User: The target is an Activator of Hsp90 ATPase homologue 1/2-like C-terminal domain-containing protein from Chloroflexota: MEAEFPFISPLITFRYWTQPALLQQWWPEQAEIQPRTGGSYHLSWPQMGWHLRGQYLIFEPPTRLAFSWRWDHDPAEEATREVRLTFEPLASLGTRLLLTHGSYQDTPPDQQIRLEHHLAGWNHFLSRLEDVLHSP

The starting binder is a nanobody: QVKLEESGGGLVQAGGSLRLSCAASGRSFSTLHFGWFRQTPGKERELVAAIWGSGGYTHYADSVKGRFTISRDNAKSTVYLQMNSLKPEDTAVYYCAAFGQMGFILYWGPGTQVTVSS

Predicted complex (target, then binder):
Amino acid sequence: MEAEFPFISPLITFRYWTQPALLQQWWPEQAEIQPRTGGSYHLSWPQMGWHLRGQYLIFEPPTRLAFSWRWDHDPAEEATREVRLTFEPLASLGTRLLLTHGSYQDTPPDQQIRLEHHLAGWNHFLSRLEDVLHSP
Amino acid sequence: QVKLEESGGGLVQAGGSLRLSCAASGRSFSTLHFGWFRQTPGKERELVAAIWGSGGYTHYADSVKGRFTISRDNAKSTVYLQMNSLKPEDTAVYYCAAFGQMGFILYWGPGTQVTVSS
Repeated sequence: MEAEFPFISPLITFRYWTQPALLQQWWPEQAEIQPRTGGSYHLSWPQMGWHLRGQYLIFEPPTRLAFSWRWDHDPAEEATREVRLTFEPLASLGTRLLLTHGSYQDTPPDQQIRLEHHLAGWNHFLSRLEDVLHSP
Repeated sequence: QVKLEESGGGLVQAGGSLRLSCAASGRSFSTLHFGWFRQTPGKERELVAAIWGSGGYTHYADSVKGRFTISRDNAKSTVYLQMNSLKPEDTAVYYCAAFGQMGFILYWGPGTQVTVSS
């Protein structure tokens, strides 16, 4: 999937994914990040009891970010997934964000997770990110 | 698309019990997570209990631990909240909610009133 952030540089956009205080403005309630390849991250919603954890597979500011993806409540058999991001500069000095989340099996349950949960979730939260980035 | 409908609310004396039900209709019940929230006038909705996926992992607010039990019946596409040892401070509108795998709420029920008299 893609999103565009006019007039917001790749470096600024990258920081909103990787600096806890900035990330907390649009996605998790709490974030703990070791900002390097092989570093761990922990996103949490303490009031809800939600915990998302992973490691950075690629940490290359301002252009590429990739991280593994696992919820604490996922059963042991849950497929391991990854998120991959590319931050491309636009002529407007803005950013085109390319996001892939996967992999998914070609089964009805997994396709429901992909479309109704993860795609819907990214549309929701990337809209919030756009609002935050363009707020004075 | 999933529709949620709560039932089982009402008036009860302190120390009593109620069982709330949340019937889910529509798509795959088994891939969704569910929770019960409550709201009093002038306050934000607060989580009471949550039940995660097919594994049955549960989470409770501190204020209800040991008194409330969340459960799910996948065959009936229904989520339950057993509320025991009720207190006047448990008085609220109780909402069933369904969560996606992204950690945000997808669907809300319309709510059911629970009133606990002293």

Where does it sit on the target?

Model: The site spans two neighboring regions of the target. Strands and loops supply Trp45 through His51, along with Trp69, Trp71, Asp72 and His73. A helical stretch runs from Pro109 to Phe125. Numbering is sequential along each chain, with no antibody scheme. All structures here are modelled, so every effect on binding is a prediction rather than a measurement.

User: What does Phe99→Met do in the binder's CDR3?

Model: Phe99 rests against the target's Met48 and Trp50. With methionine, the design ranks about the same, and the starting design remains the parent sequence, the one on which edits are made. Met99 keeps both partners, and binder Thr31 picks up target Pro109. A ring seems unnecessary here.

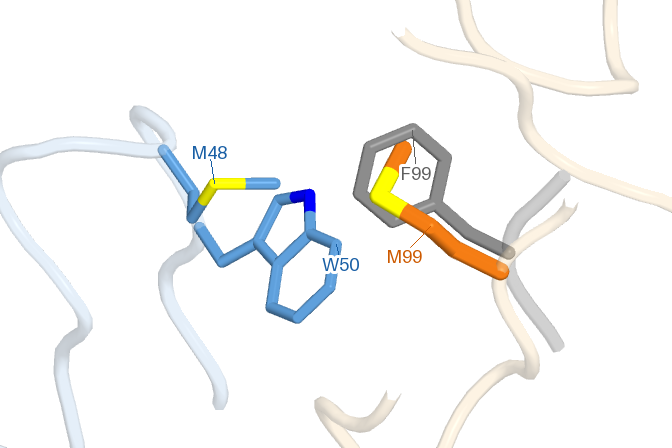
Phe99→Met beside target Met48 and Trp50, with the old side chain in gray, the new one in orange and target residues in blue. These views use one predicted model apiece and draw its polar contacts as dashes; a bond that most other predictions lack is treated as absent in the text.

User: And Trp52→Phe, in CDR2?

Model: Trp52 lies against the target's Trp50 and His73. The edit is predicted to improve binding and enters the parent sequence. Phe52 touches the same pair. Elsewhere, binder Thr31 gains target Pro109, while binder Phe99 and Met102 lose target Met48 and Trp27, respectively. The smaller ring may fit more comfortably, though the contacts alone do not explain the gain.

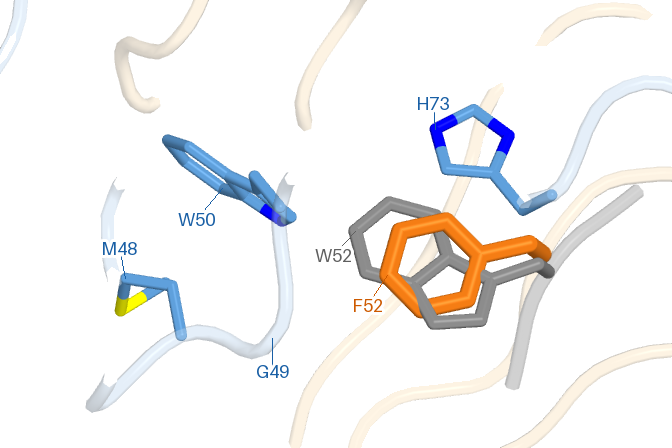
Trp52→Phe with target Met48, Gly49, Trp50 and His73.

User: How does Phe104→Ile fare in CDR3?

Model: Phe104 covers Gly121, His124 and Phe125 on the target's helix. Predicted binding is essentially unchanged, and the edit is not kept. Ile104 still reaches His124 and Phe125 but no longer Gly121, which suggests that a branched hydrophobic side chain can do most of the ring's work.

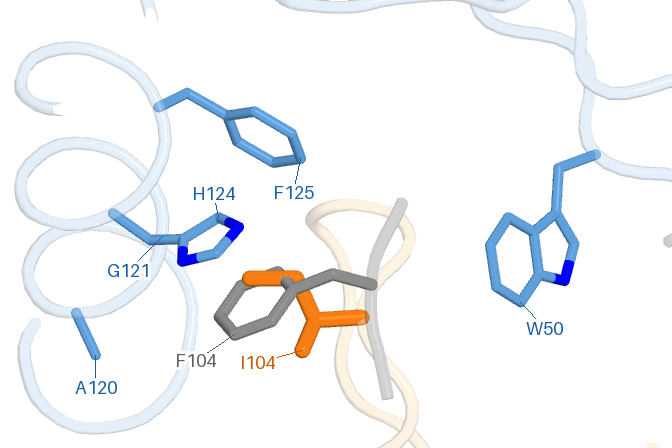
Phe104→Ile with target Trp50, Ala120, Gly121, His124 and Phe125.

User: What about Ser28→Lys in CDR1?

Model: Ser28 forms a hydrogen bond with the target's Glu116. The lysine variant ranks lower, so serine stays. Lys28 leans on Glu116 without a hydrogen bond or salt bridge, and binder Thr31 loses target Pro109. Placing an opposite charge nearby apparently does not make up for a short, well-placed hydroxyl.

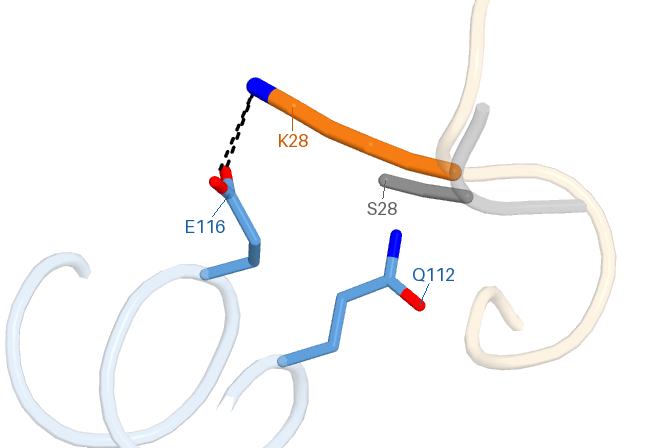
Ser28→Lys near target Gln112 and Glu116.

User: And its neighbor, Arg27→Ser?

Model: Arg27 only grazes the target's Gln112 and Glu116. This trial comes out about level with the parent sequence, which keeps arginine. Ser27 makes a backbone hydrogen bond to Gln112. Such a bond needs no particular side chain, and neither residue seems to offer a clear advantage in this setting.

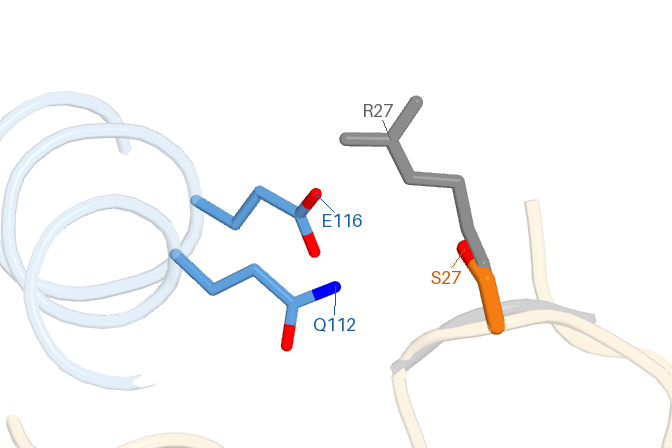
Arg27→Ser near target Gln112 and Glu116.

User: What happens with Phe99→Asp?

Model: In the current parent sequence, binder Phe99 contacts only the target's Trp50. The ranking hardly moves, and phenylalanine is retained. Asp99 stays against Trp50 and also hydrogen bonds to it, while binder Leu32 gains target His117. The polar bond may offset the lost hydrophobic surface. With methionine also tolerated, this position looks permissive.

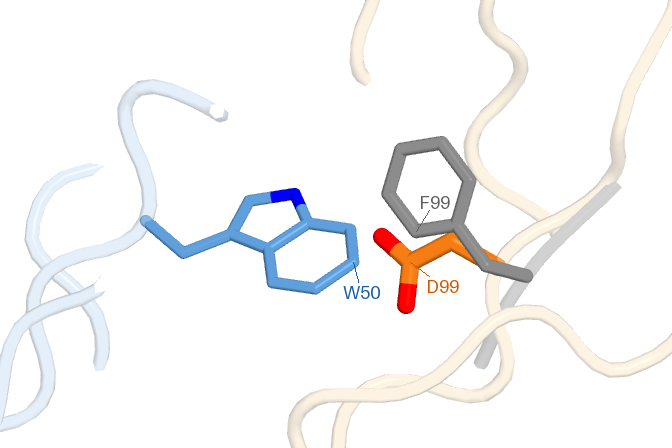
Phe99→Asp beside target Trp50.

User: How about Tyr57→Ile in CDR2?

Model: Tyr57 lies across Asp72 and His73 in a target loop. The variant is predicted to bind worse and is set aside. Ile57 holds His73 but loses Asp72, although binder Ser28 gains a hydrogen bond to target Gln112. The longer, flatter tyrosine probably covers this loop better.

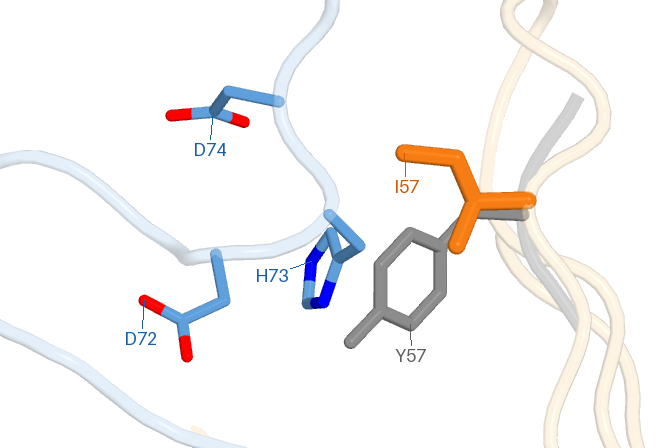
Tyr57→Ile with target Asp72, His73 and Asp74.

User: What does His33→Tyr do in CDR1?

Model: Binder His33 sits against target His73. With tyrosine the modelled interface deteriorates, so histidine stays. Tyr33 touches both His73 and His117 of the target, and binder Gln101 and Met102 gain target His118 and Trp27, respectively. These added contacts do not explain the decline, though the larger ring may be awkward to accommodate.

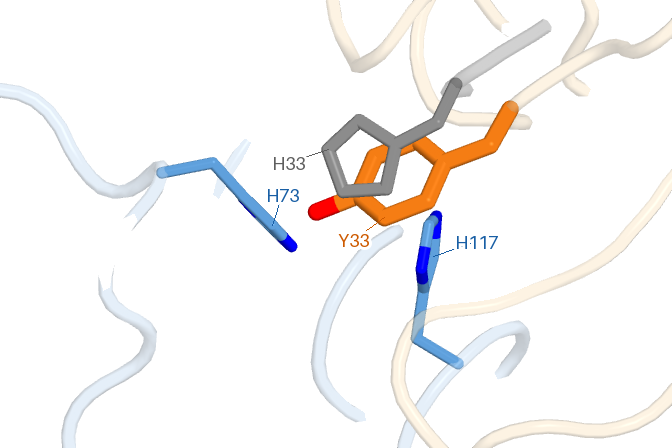
His33→Tyr with target His73 and His117.

User: Back in CDR2, what about Phe52→Gln?

Model: Phe52 contacts the target's Trp50 and His73. Glutamine is predicted to impair binding and is not adopted. Gln52 keeps only His73, while binder Phe99 and Met102 regain target Met48 and Trp27, respectively. A flexible polar side chain is likely a poor substitute for a ring against Trp50.

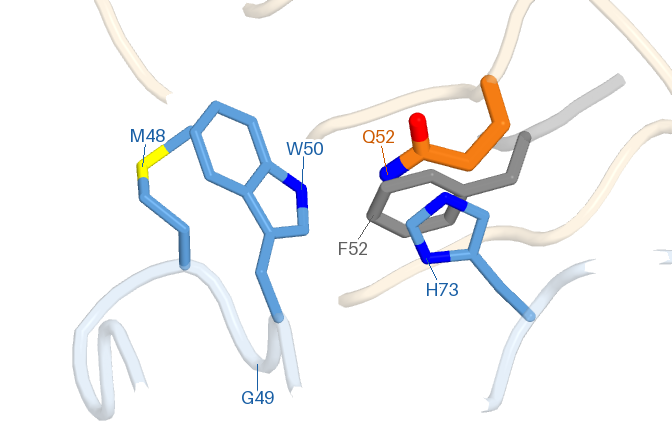
Phe52→Gln with target Met48, Gly49, Trp50 and His73.

User: And Phe52→Leu?

Model: This replaces the same ring against target Trp50 and His73. The result is expected to be a weaker binder, so Phe52 remains. Leu52 touches both residues, and binder Phe99 regains target Met48, so lost partners are not the explanation. Since tryptophan, glutamine and leucine all rank below phenylalanine, the likely preference is for a flat aromatic face of modest size.

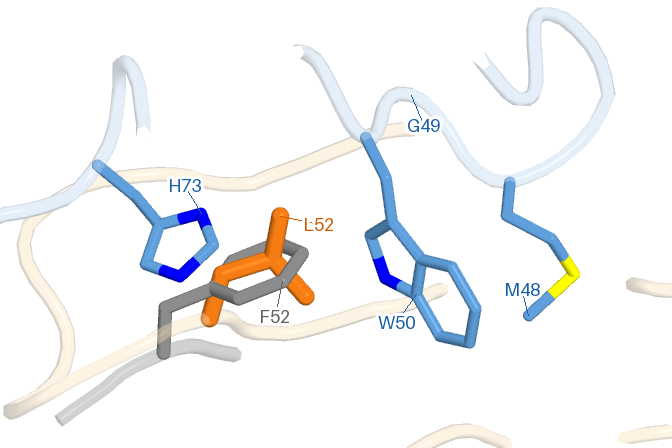
Phe52→Leu with target Met48, Gly49, Trp50 and His73.

User: What comes of Gln101→Ser in CDR3?

Model: Gln101 makes a backbone hydrogen bond to the target's Trp71 and rests on its His117. The serine variant ranks far higher and becomes the parent sequence. Ser101 preserves the backbone bond, settles against Trp71 and adds a hydrogen bond to target His73, though binder Met102 loses target Phe125. A short side chain plausibly fits more closely among these rings while offering a hydroxyl to the histidines.

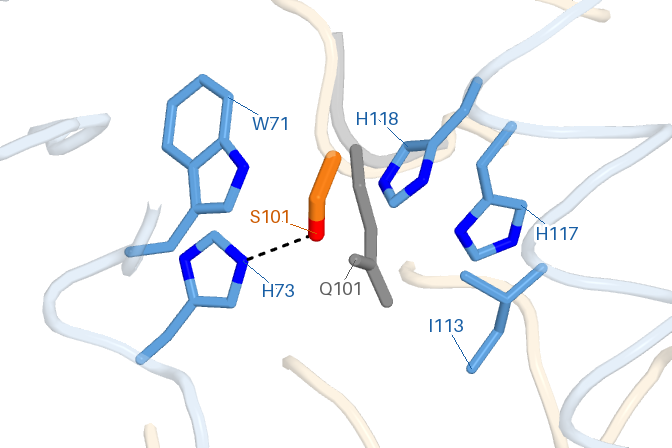
Gln101→Ser among target Trp71, His73, Ile113, His117 and His118.

User: What about Leu106→Gly, further along CDR3?

Model: Leu106 makes only glancing contact with the target's Glu116 and Ala120. The glycine variant is predicted to bind far worse, and leucine is kept. Gly106 has no lasting contact with the target, while binder His33 gains target His117. So little lost contact hardly accounts for so large a drop. Leucine may support the shape of CDR3, which glycine would loosen.

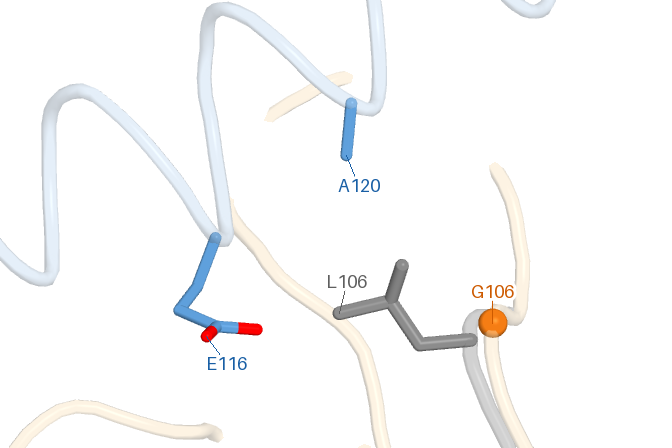
Leu106→Gly near target Glu116 and Ala120.

User: How does Thr31→His fare in CDR1?

Model: Thr31 touches the target's Pro109, hydrogen bonds to its Gln112 and makes a backbone hydrogen bond to its His117. The modelled interface deteriorates sharply, leaving the parent sequence as it is. His31 keeps Pro109 and the backbone bond but loses Gln112. Binder Ser101 also switches its hydrogen bond from target His73 to His117, and binder Met102 regains target Phe125. The bulkier ring probably disturbs a polar network that suits threonine.

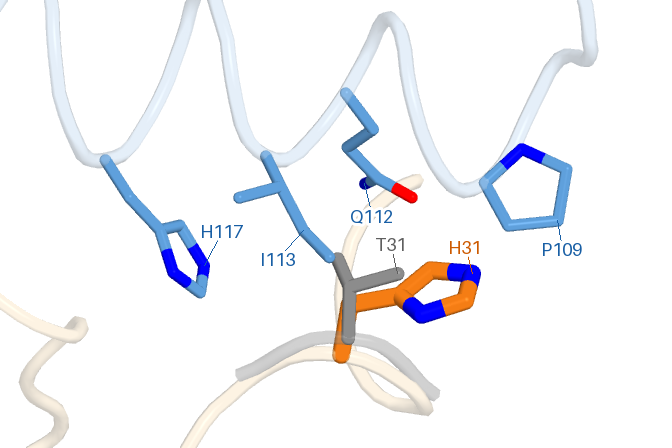
Thr31→His with target Pro109, Gln112, Ile113 and His117.

User: And Gly103→Pro in CDR3?

Model: Gly103 just brushes the target's Trp45, Trp50, Trp71 and Phe125. With proline the design is predicted to bind better, and the edit is carried forward. Pro103 nestles against Trp45, Trp50 and Trp71. Its ring likely fills space among these tryptophans and may stiffen the loop.

Other contacts shift too. Binder Ser28 moves its hydrogen bond from target Glu116 to Gln112, binder His33 meets target Trp50, and binder His59 bonds to the backbone of target Pro46. Binder Thr31 loses its backbone bond to target His117, and binder Phe37 leaves target Met48.

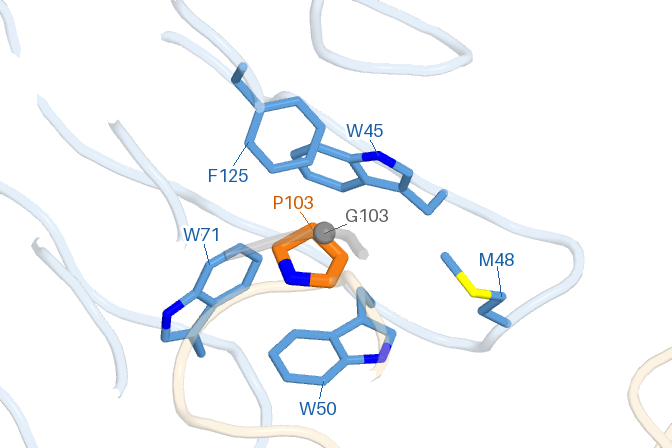
Gly103→Pro among target Trp45, Met48, Trp50, Trp71 and Phe125.

User: What does Leu106→Ser do?

Model: Binder Leu106 now rests against the target's His117. Serine ranks lower and is not kept. Ser106 makes no stable target contact, and binder His59 loses its bond to the backbone of target Pro46. Together with the glycine trial, this suggests that hydrophobic bulk matters here, for contact, loop support or both.

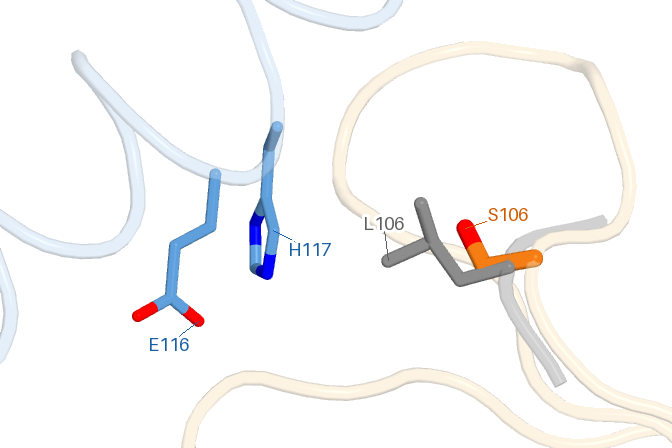
Leu106→Ser near target Glu116 and His117.

User: Which design is best overall?

Model: It carries Trp52→Phe, Gln101→Ser and Gly103→Pro, and it ranks far higher than the start, with a confidently predicted interface.

Its sequence is: QVKLEESGGGLVQAGGSLRLSCAASGRSFSTLHFGWFRQTPGKERELVAAIFGSGGYTHYADSVKGRFTISRDNAKSTVYLQMNSLKPEDTAVYYCAAFGSMPFILYWGPGTQVTVSS

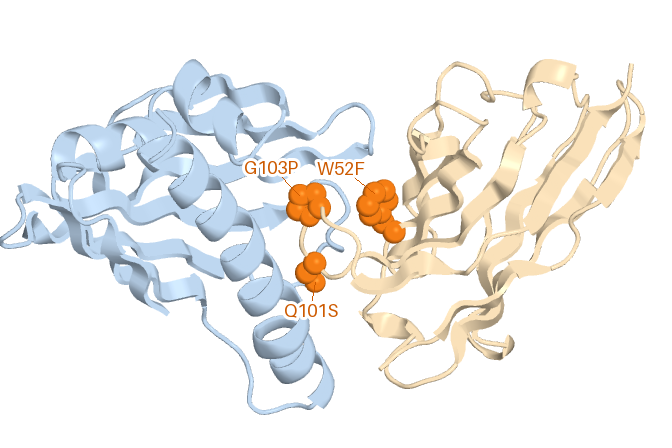
The whole final complex, with the target in pale blue, the binder in pale orange and side chains that differ from the start as orange spheres.

User: So what does this target want from a binder?

Model: The predictions favor a CDR3 that fits closely into the target's aromatic surface. That means a small polar serine at binder position 101, which in the final model hydrogen bonds to target His117 and, through the backbone, to Trp71. It also means proline at 103, against target Trp45, Trp50 and Trp71. Binder Met102 reaches target Trp69, His118, Gly121, Trp122 and Phe125, though no trial tests it. Phenylalanine or isoleucine serves at binder position 104, leucine is favored at 106, and 99 accepts quite different side chains.

In CDR2, the predictions favor phenylalanine at 52 against target Trp50 and His73, and tyrosine at 57 over target Asp72 and His73. Binder His59 and framework Leu47, both untested, cover target Met48. In CDR1, small hydroxyl side chains are favored at 28 and 31, near target Gln112 and Pro109, along with histidine at 33. Binder Arg27 forms a salt bridge with target Glu116 in the final model, although serine is tolerated there in an earlier parent sequence.

The predictions argue against bulkier replacements like those tried at binder positions 28, 31 and 33, against removing the rings at 52 and 57, and against shrinking Leu106. On this surface, close fit appears to count for more than simply adding contacts.